Client: Which surface of the target, a DUF4268 domain-containing protein from Bacteroidota, does this 71-residue minibinder cover?

Target: MYSKQEAAVIRHRFWTALGKYLAPIPFAGNEKQNWINYKTGIKNIFFKTFADNKKASACIELAMASEEQREKKFHLLLNLIKQSGSSLKDWQTEKKSYNEQGKPVALIYMDLYPVNIYKEEDWPLVIGFLKEKMIAFDAFWTQYKDIIEHDPGANCIDK

Starting binder: PPWAGLPPERQEAFELLRILLRAYAHEHPDATLEDFKAFVKGIPDLYKKIDDEFDRLLRAELAELKRRANQ

Structure prediction before any mutation:
């Protein structure tokens, strides 16, 4: 069992290694990006990665305050994912969930379990998983973000 | 570890090298020595910190990985 300080060092080392591993990989859109801190370019839509002592996850989070707008955007994303034939079609979905701040969100995500980032022998598997999911997300997002951003349903809540 | 007597910054660089090589080997089971060299040279700020020992430590790590795969 690791102390709080030791666990923080292990986490820092893991994310540093992942960032270095991904750094040479080109983004689909040619825009400046950061694999570990990916910017979707759309307000209240986040791409987050997690890894802890139980699992690793890649997650699209919809955090619009309006439940109606959140659900409309959620279904738009699911339809575009299915239409595109992206591997994101195999990801799990939760139309109603809560984020780490306790705010209502919708999620499209994939978990790898069981894995434990405090066991270094798991790191090749976790790094490969997160790399695959990040690349899949970036390809999908680059292709569809303009449609997603300018969807009339997201901008027409009064109509 | 072979780098235990080196300055802390150098030790961190070699630990990172080991971690990244294992991830690369896992993803690329047929990678050659030249593939591993090219991979490491492409990683920001890593190769410069380990250049003087890189060839020897890389060969040692790959020999160990190959030995485990053949068991």
């Amino acid at each position: 069992m690791y102390s709080k300080q030791e666990a923080a060092v292990i986490r820092h080392r893991f994310w540093t290694a992942l960032g270095k591993y991904l750094a040479p990989i080109p983004f689909a859109g040619n825009e400046k990006q950061n694999w570990i801190n990916y910017k979707t370019g759309i307000k209240n839509i986040f791409f987050k990665t997690f890894a802890d002592n139980k699992k690793a996850s890649a997650c699209i989070e919809l955090a619009m305050a309006s439940e109606e707008q959140r659900e409309k955007k959620f279904h738009l994303l699911l339809n575009l994912i299915k239409q595109s034939g992206s591997s994101l079609k195999d990801w799990q979905t939760e139309k109603k969930s809560y984020n780490e701040q306790g705010k209502p969100v919708a999620l499209i995500y994939m978990d790898l379990y069981p894995v434990n980032i405090y066991k270094e022998e798991d790191w090749p598997l976790v790094i490969g998983f997160l790399k695959e999911k990040m690349i899949a997300f970036d390809a999908f997002w680059t292709q569809y973000k303009d449609i997603i951003e300018h969807d009339p349903g997201a901008n027409c809540i009064d109509k | 570890p072979p780098w235990a007597g080196l300055p802390p910054e150098r030790q961190e660089a070699f630990e990172l090298l080991r971690i990244l090589l294992r991830a690369y080997a896992h993803e690329h089971p047929d990678a050659t020595l030249e593939d591993f060299k090219a991979f490491v040279k492409g990683i920001p700020d890593l190769y410069k910190k380990i250049d003087d020992e890189f060839d020897r430590l890389l060969r040692a790590e790959l020999a160990e990985l190959k030995r485990r795969a053949n068991q």

Consultant: A mostly helical patch, with one stretch from target Arg13 to Pro24 and another from Glu120 to Lys131. The binder lays its first helix across both. Every structure here is computed, and every verdict on binding is a prediction from a modelled interface, not a measurement.

Client: Each design alters the incumbent, the best binder so far. Binder Leu6, in a loop, has no steady target contact. Does L6M reduce binding?

Consultant: No, predicted binding holds. Methionine makes no lasting contact either, and the starting binder stays.

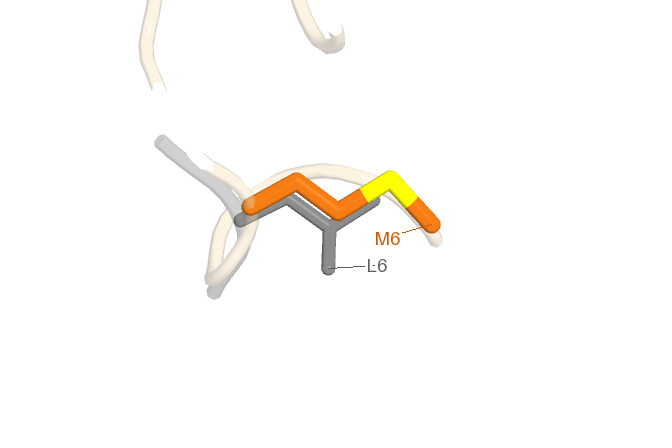
L6M, with no target residue close enough to draw; close-ups show old side chains gray, new ones orange and target residues blue. The close-ups each come from a single predicted structure, whose polar contacts are dashed; only those that persist from model to model count as bonds in the text.

Client: Binder Ala23 meets target Tyr21 and Ile127, binder Phe39 meets Tyr21, and binder Pro44 meets target Lys20 and Ala23. Would A23M/F39K/P44M disrupt binding?

Consultant: Yes, severely, by prediction. No reliable bound arrangement emerges, and the three substitutions can't be judged separately.

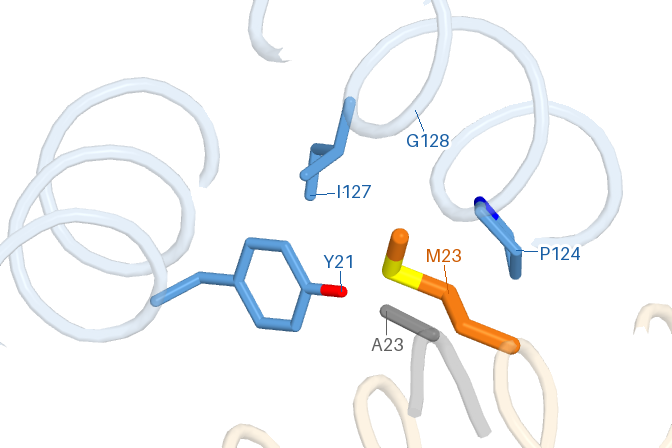
A23M with target Tyr21, Pro124, Ile127 and Gly128.

Client: I only have budget for improvements. Does R22E qualify? Binder Arg22, in the first helix, just grazes target Pro124.

Consultant: It doesn't; predicted binding falls sharply. Glutamate also grazes Pro124, but binder Ala23 loses its backbone hydrogen bond to target Tyr21. A negative charge may be unwelcome near target Glu120.

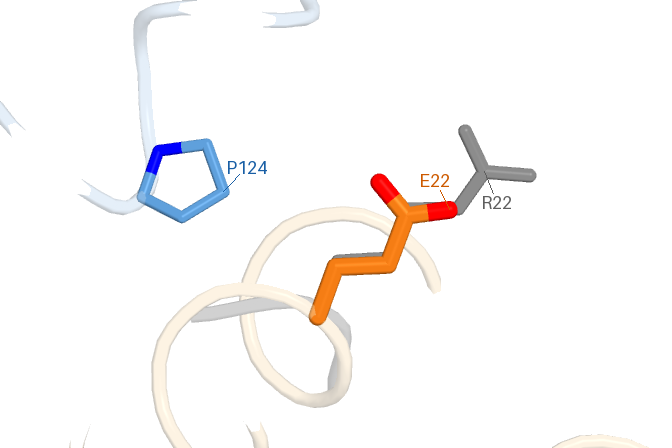
R22E beside target Pro124.

Client: Binder Glu27 hydrogen-bonds to target Tyr21 and forms a salt bridge with target Lys131. What is your verdict on E27K?

Consultant: Strongly unfavourable in the model. Both bonds vanish, leaving the lysine against target Gly128. Replacing an attracting charge with one that repels Lys131 is the likely cause.

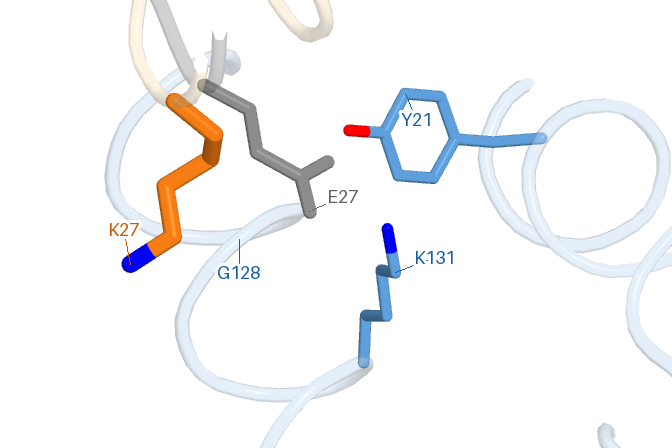
E27K with target Tyr21, Gly128 and Lys131.

Client: Binder Ile43, in a loop, rests on target Lys20. Sort I43D: stronger, weaker or no change.

Consultant: A stronger binder, as predicted, and the new incumbent. Aspartate forms a salt bridge with Lys20, which may help, though the interface also shifts. Binder Pro44 loses its contacts, while binder Tyr24 and Phe39 reach target Tyr21 and Pro24, respectively.

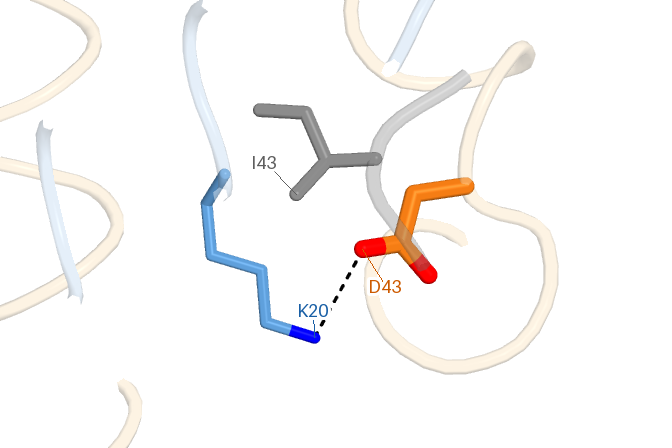
I43D beside target Lys20.

Client: We're deciding what to keep. Should Y24R, replacing the binder ring now against target Tyr21, bind worse than the incumbent?

Consultant: Yes, it is expected to bind worse. Arginine hardly reaches Tyr21, and binder Phe39 leaves target Pro24. New contacts with target Arg13 apparently can't make up for the lost aromatic packing.

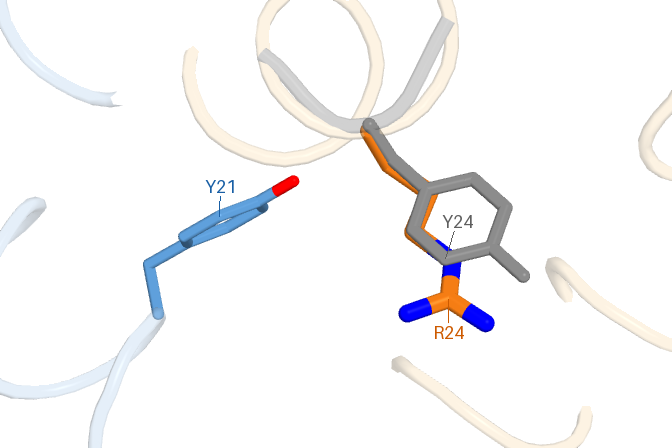
Y24R beside target Tyr21.

Client: Binder Glu15 lies near the like-charged target Glu120, binder Ala23 sits on target Tyr21 and Ile127, and binder Glu27 holds Tyr21 and Lys131. Does E15Y/A23G/E27P reduce binding?

Consultant: Yes, the predicted loss is large, with no trustworthy complex. Glycine and proline both tend to destabilize helices, which could outweigh any relief of charge repulsion.

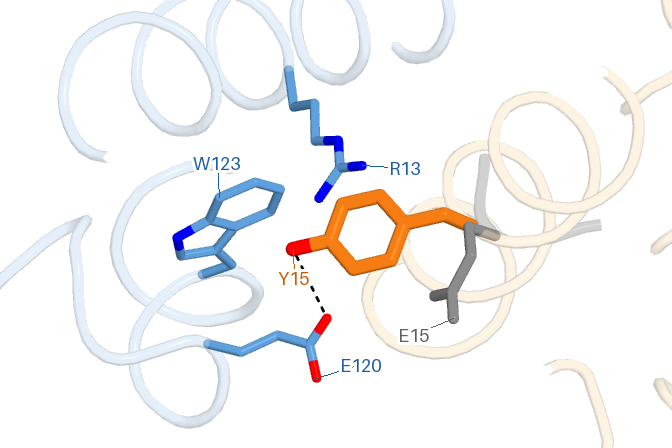
E15Y with target Arg13, Glu120 and Trp123.

Client: Would E15H/L20F/A23G disrupt binding? Besides the same Glu15 and Ala23, it replaces binder Leu20, nestled against target Ala17, Lys20 and Tyr21.

Consultant: Yes, modelled binding is badly disrupted, again without a dependable placement. Phenylalanine might crowd the site and glycine loosen the helix, but neither is isolated.

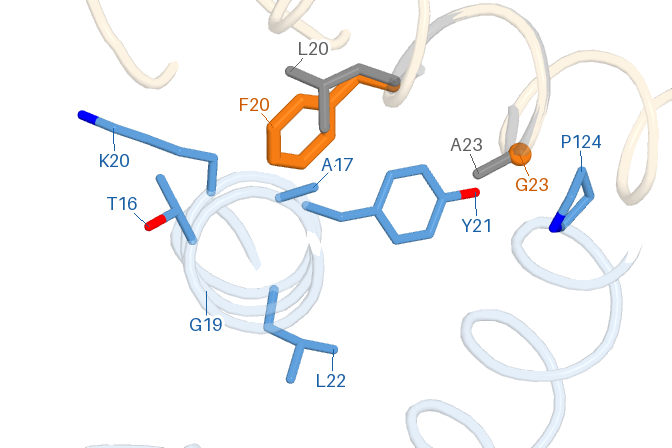
L20F and A23G, laid onto the earlier design's pose, with target residues including Ala17, Lys20, Tyr21 and Pro124.

Client: Does I19V/A23M/Y24H earn a place in my budget? Binder Ile19 touches target Ala17 and Trp123, while binder Ala23 and Tyr24 both meet target Tyr21.

Consultant: It doesn't; predicted binding goes down. Valine keeps isoleucine's partners and methionine adds target Ala17, but histidine only brushes Tyr21. That echoes Y24R, although the other substitutions may contribute.

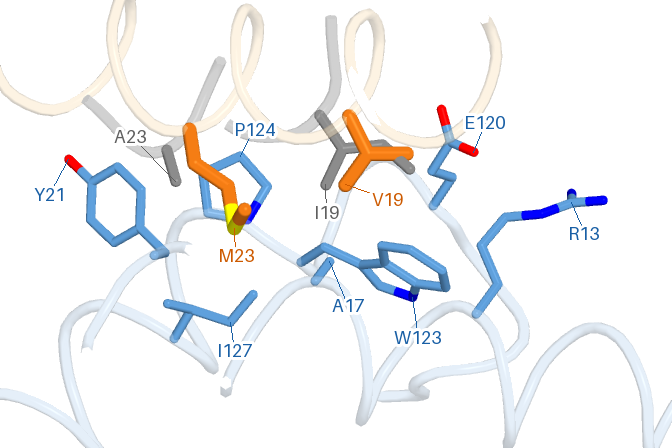
A23M and I19V with target residues including Ala17, Tyr21, Trp123 and Ile127.

Client: Binder Leu16 contacts target Ala17 and Lys20, binder His26 target Pro124 and Leu125, and binder Phe39 target Tyr21 and Pro24. How do you judge L16S/H26N/F39Y?

Consultant: Neutral; computed binding is flat, so the incumbent stays. Serine hydrogen-bonds to Lys20, and tyrosine bonds to Tyr21's backbone while reaching target Ile25. However, asparagine keeps only Pro124, and binder Asp43 loses its salt bridge. Gains and losses may cancel.

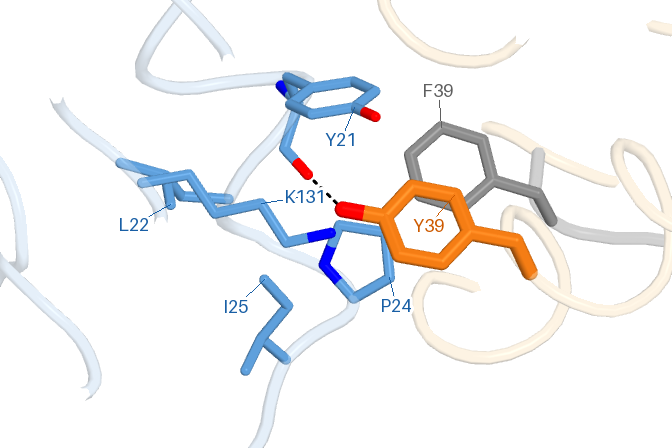
F39Y with target residues including Tyr21, Pro24 and Ile25.

Client: Binder Asp55, in the fourth helix, has no stable target partner. Is D55E stronger, weaker or unchanged?

Consultant: No change is predicted, so it isn't adopted. Glutamate keeps the charge and likewise finds no partner.

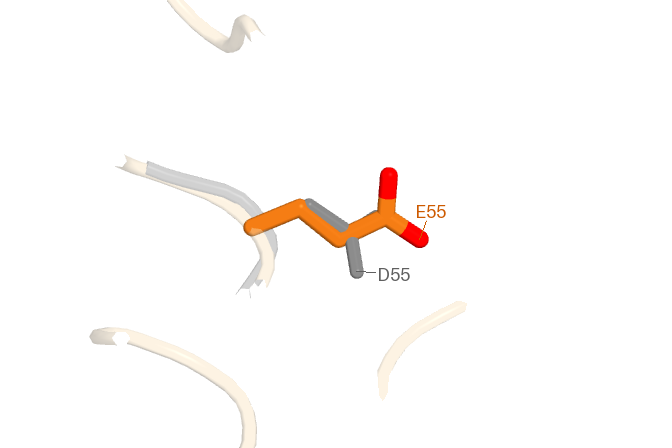
D55E, with no target residue close enough to draw.

Client: Binder Asp30, in a loop, also lacks steady contact. Should D30G bind worse than the incumbent?

Consultant: No, it should bind about the same, and the incumbent remains. Glycine stays off the target too, and loops often tolerate it.

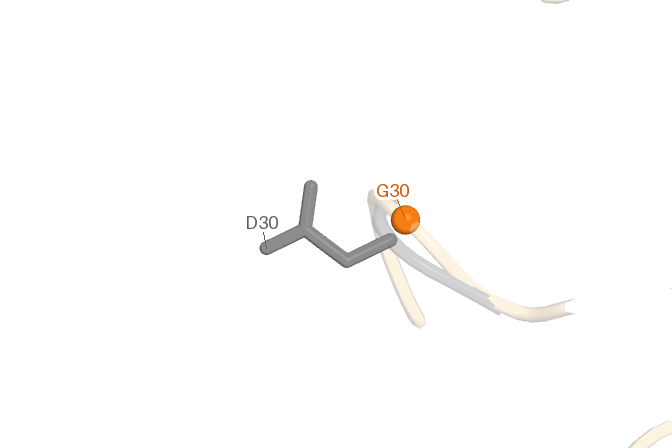
D30G, with no target residue near enough to show.

Client: Binder Asp43 pairs with target Lys20, whereas binder Lys49, in the third helix, and Asp55 have no regular partners. Does D43I/K49E/D55E reduce binding?

Consultant: No, it increases predicted binding and becomes the incumbent. Isoleucine packs against target Lys20 and Pro24, binder Leu46 reaches Lys20, and binder Leu16 moves from Lys20 to target Thr16. Neither glutamate holds the target. Since I43D helped earlier and D55E alone was neutral, K49E may act indirectly, but nothing isolates it.

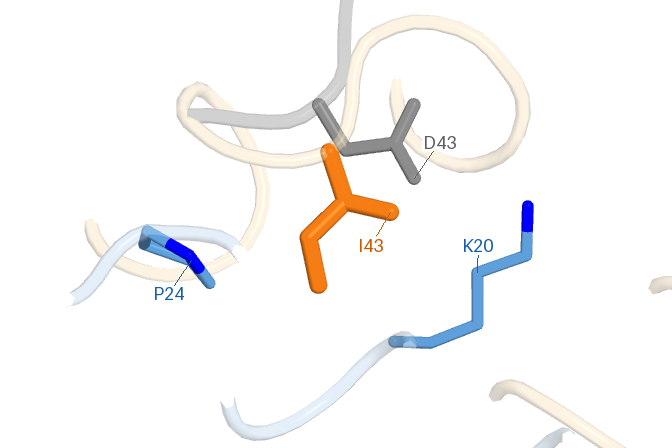
D43I with target Lys20 and Pro24.

Client: Would A23K disrupt binding? Binder Ala23 still lies against target Tyr21 and Ile127.

Consultant: Yes, drastically, in the prediction; no credible complex forms. A long, charged side chain probably can't be accommodated against this hydrophobic spot.

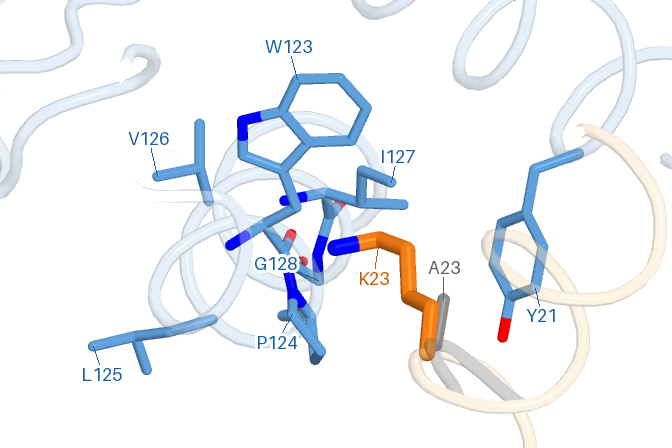
A23K, laid onto the earlier design's pose, with target residues including Tyr21, Pro124 and Ile127.

Client: Does L20A/H26N/I43P qualify as an improvement? Binder Leu20 covers target Ala17, Lys20 and Tyr21, binder His26 meets target Pro124, and binder Ile43 meets target Lys20 and Pro24.

Consultant: It doesn't; expected binding drops steeply. Asparagine retains Pro124, but alanine scarcely touches Tyr21 and proline scarcely touches Pro24. Losing hydrophobic packing at both places is a plausible cause.

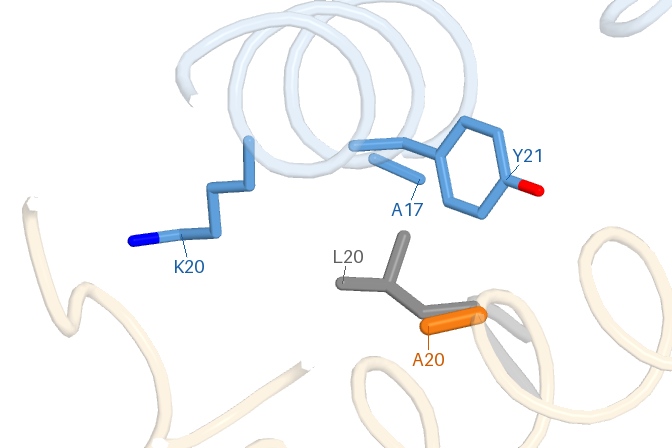
L20A with target Ala17, Lys20 and Tyr21.

Client: Binder Glu27 bonds to target Tyr21 and Lys131. In the binder's third helix, Asp45 skims target Lys20 and Leu46 leans on it. Your verdict on E27P/D45Y/L46V?

Consultant: Very unfavourable, as modelled, with no convincing bound structure. Proline can't make glutamate's bonds and may distort the helix, though the other substitutions could share the blame.

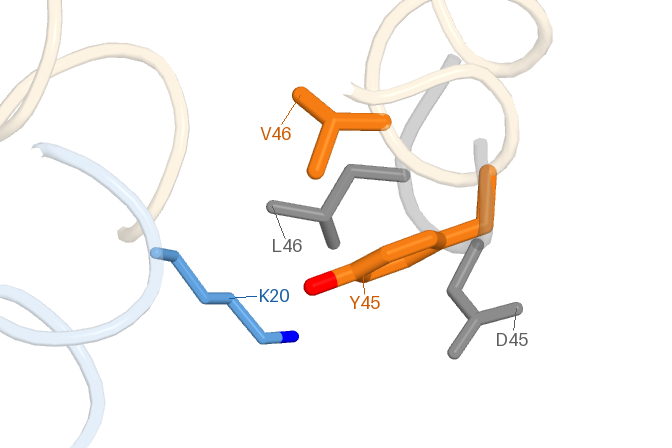
D45Y and L46V beside target Lys20.

Client: Binder Arg22 now forms a salt bridge with target Glu120, and binder Leu20 and Glu27 keep the partners just described. Which bin for L20F/R22Q/E27V: stronger, weaker or no change?

Consultant: Much weaker, by prediction. Glutamine and valine make no steady contact, so both residues' salt bridges disappear. Phenylalanine keeps target Ala17 but trades Lys20 and Tyr21 for Ile127. Any of these losses could matter.

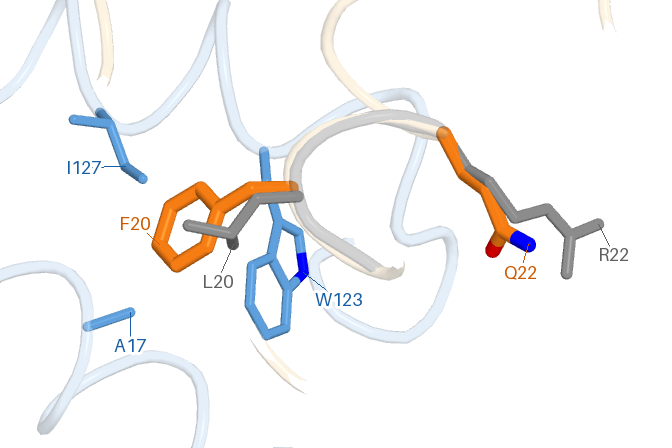
L20F and R22Q, with the old binder laid onto the new pose, near target Ala17, Trp123 and Ile127.

Client: Which design is best overall?

Consultant: The one from D43I/K49E/D55E: PPWAGLPPERQEAFELLRILLRAYAHEHPDATLEDFKAFVKGIPDLYKEIDDEFERLLRAELAELKRRANQ

Its modelled interface is confident, and it is predicted to bind far better than the starting binder. With Ile43 restored, it differs only by K49E/D55E. Neither residue steadily touches the target, so their contacts don't explain the gain.

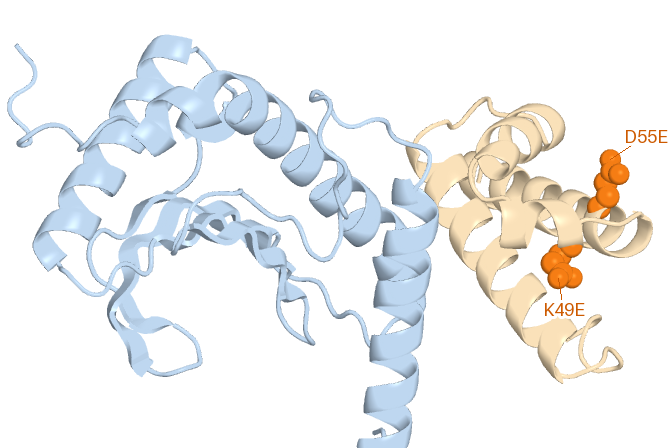
The final complex, with the target pale blue, the binder pale orange and side chains that differ from the start as orange spheres.

Client: So what does this target want from a binder?

Consultant: The predictions favor a hydrophobic helix face bordered by complementary charges. Binder Leu16, Ile19 and Leu20 surround target Ala17, a small Ala23 sits against target Tyr21 and Ile127, and aromatic Tyr24 and Phe39 also meet Tyr21. At the edges, binder Arg18 and Arg22 pair with target Glu120, and binder Glu27 with target Lys131. Near target Lys20, binder position 43 accepts isoleucine or aspartate, depending on context.

They disfavor reversing the charge at binder positions 22 or 27, lysine at 23 and arginine at 24. With less certainty, because those substitutions come in groups, they also argue against resizing Leu20 or putting glycine or proline into the contact helix.